The target is a DUF3846 domain-containing protein from Oscillospiraceae, possibly just one domain of it. The binder is a 72-residue minibinder.

Target sequence: MKAVYKEPGKAARIVEIENSLQALQEAVGGYIETVTAFSDAAILCNEEGGLQGMPYNCTVIGVDFVGPVLAVGVDGCEMCGLSDEAADLLQRMLEGKA

Starting binder: MSEYVREKAENGELPPSTYSIEKNGKKVYVHFERGYTYLIKEVKGRYFPREIDATSLSEIIRKAKEYIDENN

The predicted pose of the binder on its target:
């Protein structure tokens, strides 16, 4: 599925990732916390990132994230791929670029 | 209308957390503030903010493209 991946200190990248718990946990480096940014998109991060002392990554709509993050689409209760336009916008949002 | 967004527009500025959406070489900006979404269009060096009622990113993008197409 199409997603946006950002690591601390690195540029946000549009990626293709397997829509599986294992792939998503590996991307964020542990158990997943889901932060609902929009009704059709969410940002995934490490549930224990603050406790593990993960470095600051980015701030999105007033929410600070530490450690690697992954932006994905949401369709009801399921995660899905982002459209090209949604991925482009989320990439710039994660980078703090207009 | 947020007083902050209005003040920024009057000063010829874009607020933080403002991102561009393009269609046919034209731009509109989307700004997010405390659960509100604003579309901001530039016309002849002036900014024209409009609050929209949308919670999905797909609807925000669609409305932004519609705002680009409104009378310039």
């Amino acid at each position: 599925m199409k997603a946006v991946y950002k690591e601390p200190g690195k540029a946000a990248r549009i990626v293709e990732i397997e829509n599986s718990l294992q792939a998503l946990q590996e991307a964020v480096g542990g158990y997943i916390e889901t932060v609902t940014a929009f009704s059709d998109a969410a940002i995934l991060c490490n549930e224990e990132g603050g406790l593990q002392g993960m470095p600051y990554n980015c701030t999105v709509i007033g929410v600070d994230f530490v450690g690697p993050v992954l932006a994905v689409g949401v369709d009801g209760c399921e995660m899905c791929g982002l459209s090209d336009e949604a991925a482009d916008l989320l990439q710039r949002m994660l980078e703090g670029k207009a | 209308m947020s007083e902050y967004v209005r003040e920024k527009a009057e000063n010829g500025e874009l607020p933080p957390s403002t991102y561009s959406i393009e269609k046919n070489g034209k731009k509109v900006y989307v700004h997010f503030e405390r659960g509100y979404t604003y579309l901001i269009k530039e016309v002849k060096g002036r900014y024209f903010p409009r609050e929209i009622d949308a919670t999905s990113l797909s609807e925000i993008i669609r409305k932004a493209k519609e705002y680009i197409d409104e009378n310039n």

The site combines a largely hydrophobic patch (the target's F38, A41, I61, A86, L89, L90 and M93) with polar S39, D40, E85 and R92 and the tail residues K97 and A98. The binder meets it with its first two strands, its second helix and the loop leading into that helix.

Nothing here is measured in a lab: structures and outcomes alike are computed by a prediction model. Each candidate is built on the best design so far and compared with it, and replacements always refer to the binder.

Q: What happens with Y19->L, R34->E and N71->D?

A: The candidate is predicted to bind much more weakly. Binder Y19, on the first strand, lies against target L89, R92, M93 and K97, and the shorter leucine no longer reaches K97. Positions 34 and 71 stay clear of the target, though both become acidic. That small contact change does little to explain the drop.

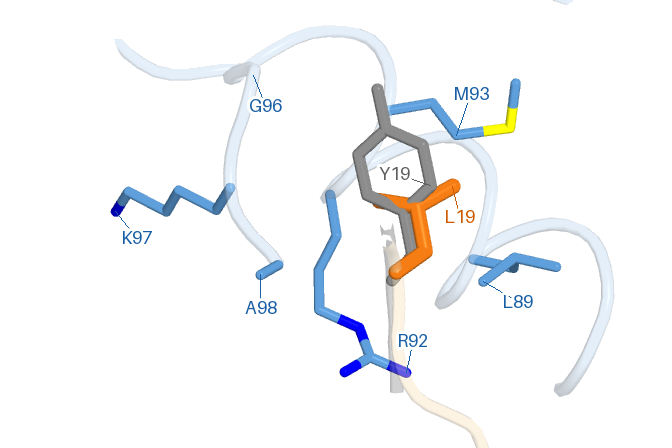
Y19->L near target L89, R92, M93 and K97, with the old side chain gray, the new one orange and target residues blue. In every panel, a dashed line is a polar contact in that particular model; only those that persist from model to model count as bonds in the text.

Q: How do S20->D, F32->M and L57->N fare?

A: They bring a large predicted loss, and the model cannot place the binder reliably. Previously, binder S20 hydrogen-bonded to target R92, F32 on the second strand covered target F38, I61 and M93, and helical L57 nestled among target F38, A86, L89 and L90. Polar asparagine probably suits that oily pocket poorly.

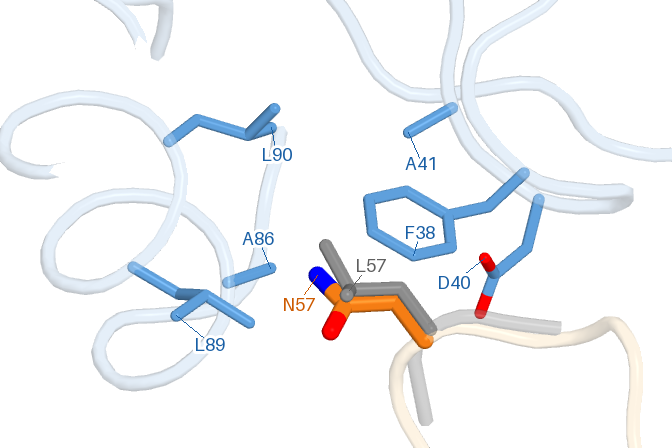
L57->N beside target F38, A86, L89 and L90.

Q: What about Y19->L, S20->T and L57->F?

A: This candidate ranks lower. Binder F57 keeps leucine's contacts and adds target M93, but L19 gives up target R92 and K97, and T20 loses serine's hydrogen bonds to R92. The ring seems to fit the pocket, perhaps without making up for the looser strand.

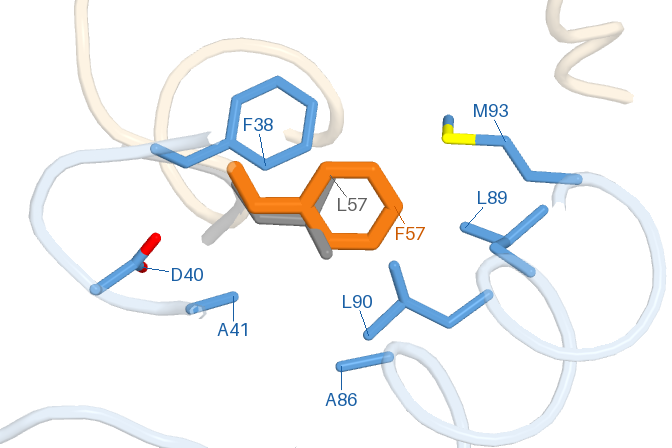
L57->F among target F38, L89, L90 and M93.

Q: And Y19->E, S20->N and L57->E?

A: The result is expected to be a far weaker binder, with no dependable bound arrangement. Binder positions 19 and 57 both faced hydrophobic target side chains, including L89. Burying a carboxylate is costly, and one at 57 could also be repelled by target D40.

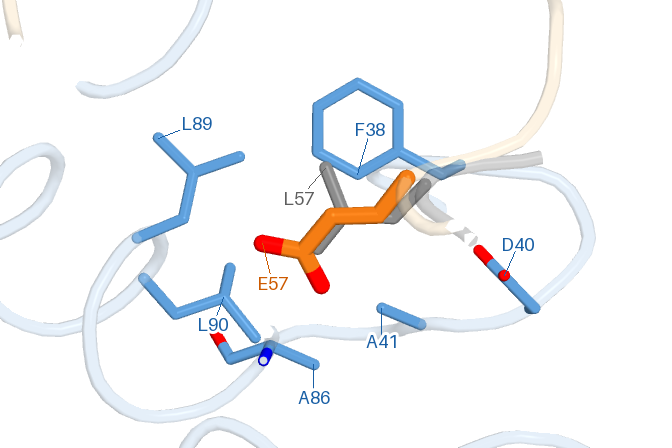
L57->E near target F38, D40, L89 and L90.

Q: Where do Y19->Q, F32->V and T55->N lead?

A: To a much lower rank. Binder Q19 loses target M93 and K97, while V32 keeps the target's I61 but loses F38 and M93. In the loop, N55 preserves the backbone hydrogen bonds to target S39. Thinner coverage of the hydrophobic patch is a plausible cause.

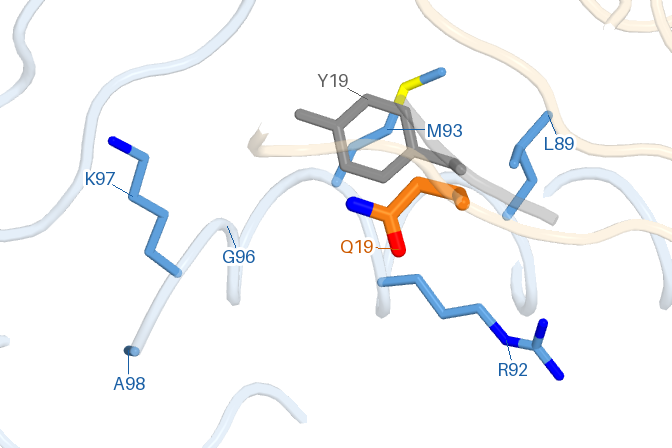
Y19->Q beside target L89, R92, M93 and K97.

Q: What comes of I21->L, S56->I and I60->Y?

A: Predicted binding is much weaker. Binder I56 still touches target D40 but lacks serine's backbone hydrogen bond to S39. Y60 meets target F38 as isoleucine did, position 21 stays marginal, and the binder's I61 shifts from target L89 toward A86. The bulkier residues may unsettle the helix.

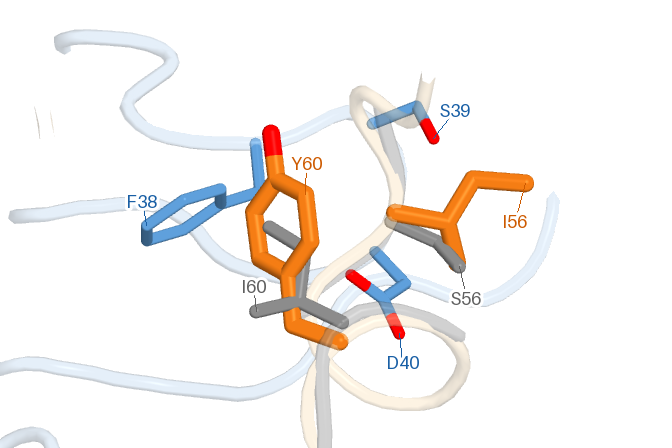
S56->I and I60->Y beside target F38, S39 and D40.

Q: How do S17->A, S20->V and S58->A compare?

A: They rank about level, and the starting design stays. Binder V20 trades hydrogen bonds to target R92 for packing against R92 and A98. A58 loses its side-chain hydrogen bond to target D40 but keeps the backbone one, and position 17 stays off the target. Neither lost hydroxyl appears essential.

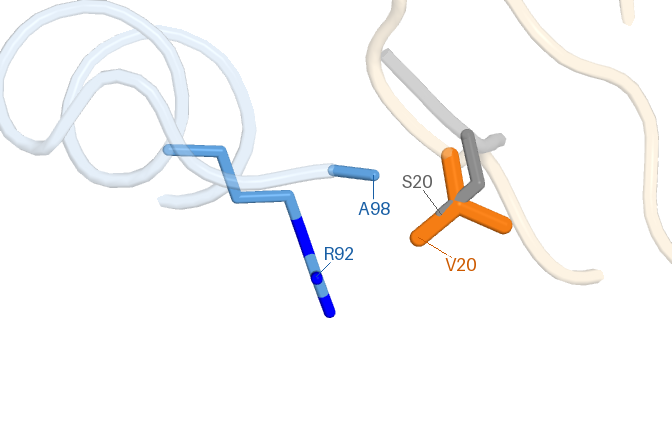
S20->V next to target R92 and A98.

Q: What if the replacements are S17->A, Y19->L and S58->A?

A: This is a predicted gain, and all three carry into the new best design so far. Binder L19 rests against target L89 and M93, letting go of R92 and K97. A17 brushes target A98, and A58 keeps the backbone bond to D40. Nearby, binder T18 gains target M93, and T55 adds a side-chain hydrogen bond to target S39. The strand may be better seated, but Y19->L also appeared in losing candidates, so its value probably depends on its company.

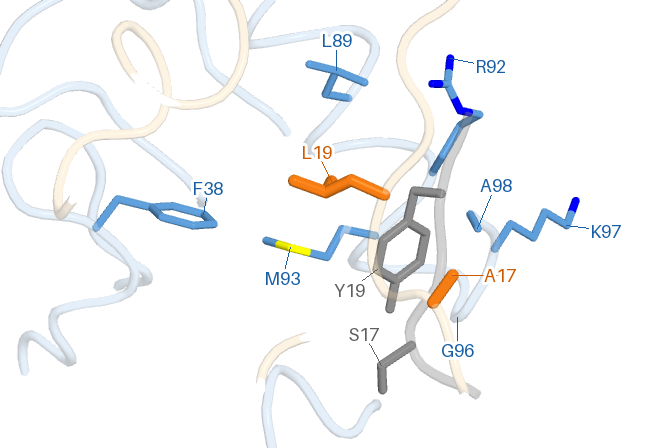
Y19->L and S17->A near target L89, M93 and A98.

Q: From there, what do S20->E, L57->Y and I61->Y do?

A: The candidate ranks far lower, and its placement on the target is uncertain. Binder S20 had bonded to target R92 and A98, L57 filled the pocket, and the binder's I61 lay against target E85 and L89. Two tyrosines on one helix face may be too bulky here.

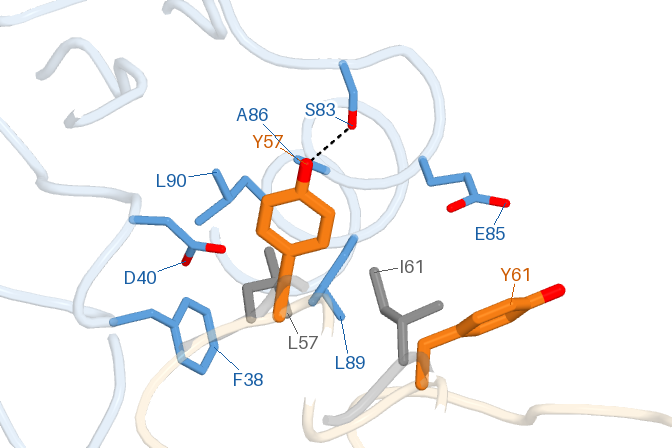
L57->Y and I61->Y facing target F38, E85, L89 and L90.

Q: What is the effect of A17->T, S56->A and L57->S?

A: A large predicted loss. Binder S57 gains a side-chain hydrogen bond to target D40 and still touches F38, but loses A86 and L90. A56 keeps serine's contacts, while T17 drifts from target A98. The new bond probably cannot pay for an underfilled pocket.

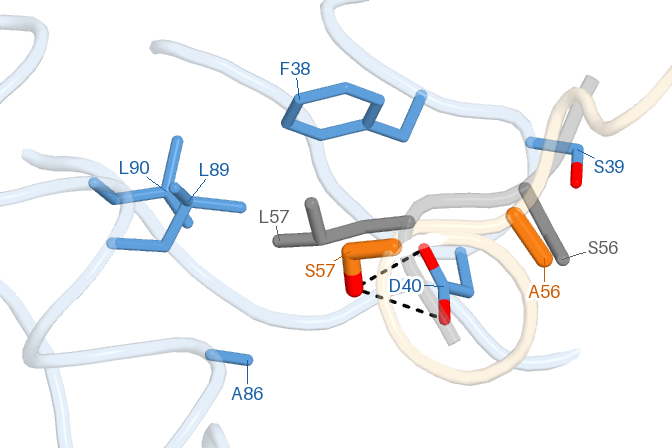
L57->S and S56->A near target F38, D40, A86 and L90.

Q: How about F32->E, L57->I and A58->S?

A: This design is expected to bind far more weakly. Binder I57 retains leucine's contacts and adds target L89, and S58 restores the side-chain bond to target D40. E32, however, only grazes the target's F38 and I61, which phenylalanine covered. A charge on that hydrophobic surface is a likely liability, though isoleucine's shape could matter too.

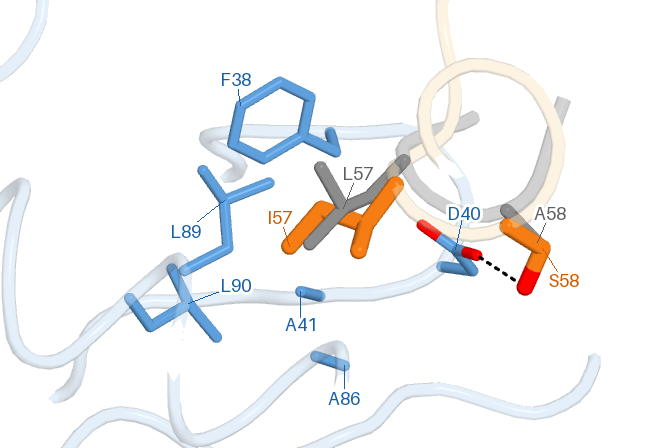
L57->I and A58->S beside target F38, D40, L89 and L90.

Q: What follows from A9->L, I21->V and T55->S?

A: The rank falls steeply. Binder S55 keeps its backbone bonds to target S39 but loses threonine's side-chain bond, and S56 loses its own bond to S39. Position 9, in the first helix, is away from the target, and 21 still only skims target L89. The loop may be looser, but the contacts hardly account for so large a fall.

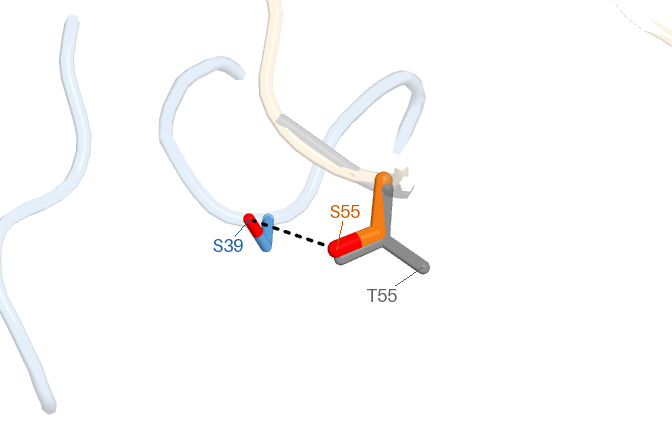
T55->S next to target S39.

Q: What do S20->V, K27->R and N71->D bring?

A: The candidate is predicted to bind more tightly and becomes the best design so far, with all three replacements kept. Binder V20 loses the hydrogen bond to target A98 but keeps its backbone bond to R92 and now leans on L89. Binder T18 gains target L89 and R92, while L19 leaves M93 and bonds to R92 through its backbone. R27 and D71 make no lasting target contact. Valine favors strands and may help seat this one, although an earlier candidate carrying it only drew level.

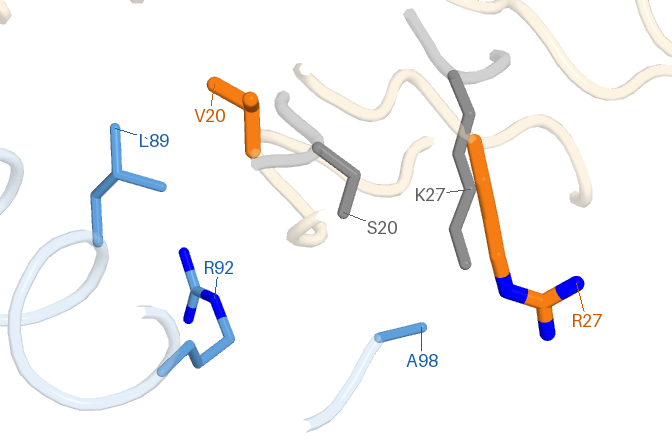
S20->V and K27->R, with target L89, R92 and A98.

Q: On that background, how do L19->F, L57->I and K65->L perform?

A: They give a much weaker predicted binder. Binder F19 spreads over target R92, M93, G96 and K97 but loses the backbone bond to R92, and T18 loses target L89 and R92. I57 swaps target A41 for A86, and L65 forfeits the helix's salt bridge with target E85. Either the displaced strand or the missing charge pair could contribute.

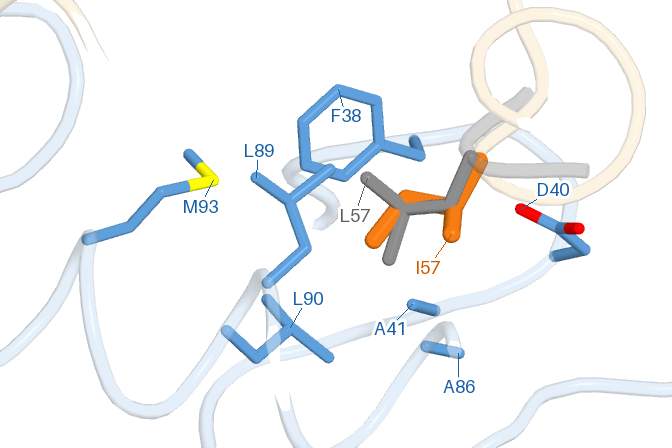
L57->I among target F38, A41, A86 and L90.

Q: What happens with L14->S, T55->V and S56->D?

A: There is a large predicted loss. Binder D56 sits close to target D40, where like charges probably repel. V55, lacking threonine's hydroxyl, keeps only the backbone-to-backbone bond with target S39. Loop residue 14 also loses its faint contact with target A98.

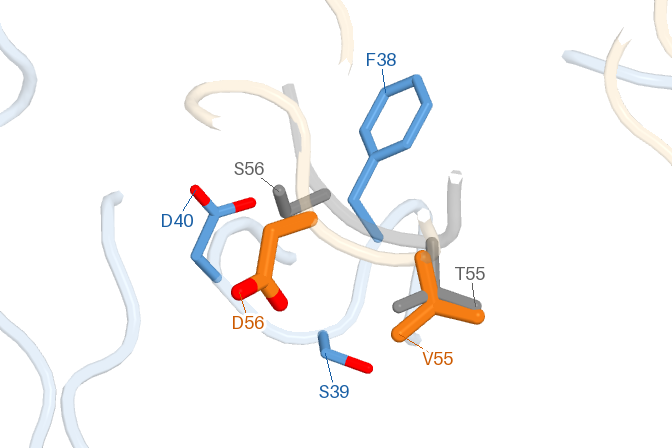
S56->D and T55->V beside target S39 and D40.

Q: What about A17->K, T18->S and L57->M?

A: This candidate ranks much lower. Binder K17 gains a backbone bond to target A98, and M57 loses target A41 while reaching D40, A86 and L89. S18 only brushes target L89, R92 and M93, which threonine held firmly. The missing methyl group may matter, as may methionine's flexibility.

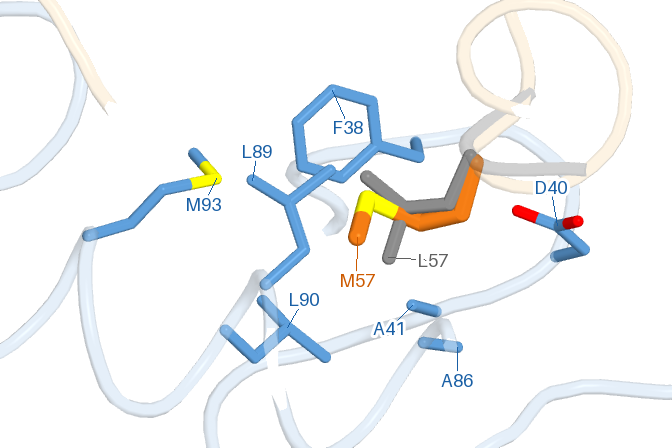
L57->M among target F38, D40, A86, L89 and L90.

Q: And T18->S, I60->R and K65->N?

A: Binding is predicted to be far weaker. Binder S18 again loosens its hold on target L89, R92 and M93, and N65 cannot form the salt bridge with target E85. R60 still meets target F38 but puts a charge beside its ring. Each change is a plausible cost, and none is tested alone.

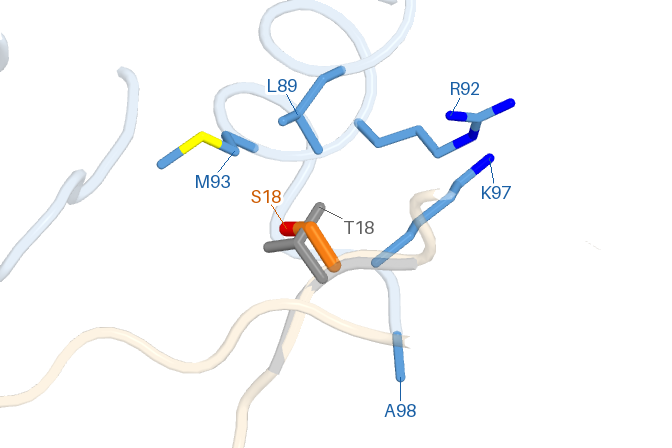
T18->S near target L89, R92 and M93.

The best design overall carries S17->A, Y19->L, S20->V, K27->R, S58->A and N71->D. It ranks far above the start, and its interface is predicted with confidence.

Final binder: MSEYVREKAENGELPPATLVIEKNGKRVYVHFERGYTYLIKEVKGRYFPREIDATSLAEIIRKAKEYIDEDN

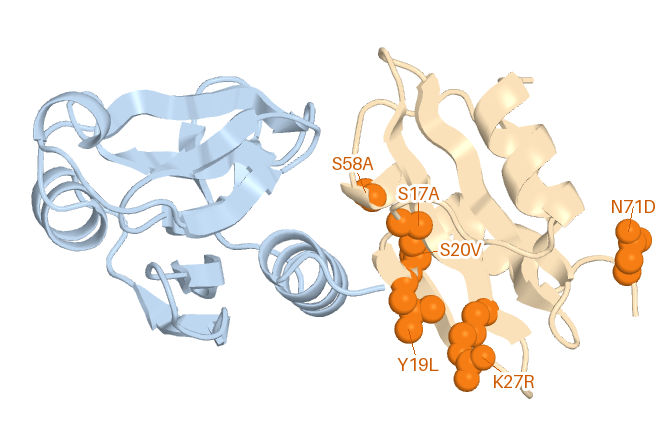
The final complex, with the target pale blue, the binder pale orange and side chains that differ from the start as orange spheres.

So what does this target want? Since replacements always come in groups, the lessons are inferences. The predictions favor a hydrophobic center: binder L57 against target F38, A41 and L90, F32 over the target's F38, I61 and M93, I60 beside target F38, and the binder's I61 against target E85 and L89. Every candidate that replaces L57 or F32 ranks lower, even with another hydrophobic residue.

Along the first strand, they favor compact side chains, with binder T18 against target L89, R92 and M93, and L19 and V20 bonding to R92 through their backbones. In the loop they favor T55 pairing with target S39 and a small, uncharged S56. The backbone at binder 57 and 58 holds target D40, so alanine suffices at 58, and K65 supplies a positive partner for target E85.

The predictions argue against polar or charged residues in the hydrophobic center, an acid next to target D40, tyrosines crowding the helix face, and trimming binder T18 to serine.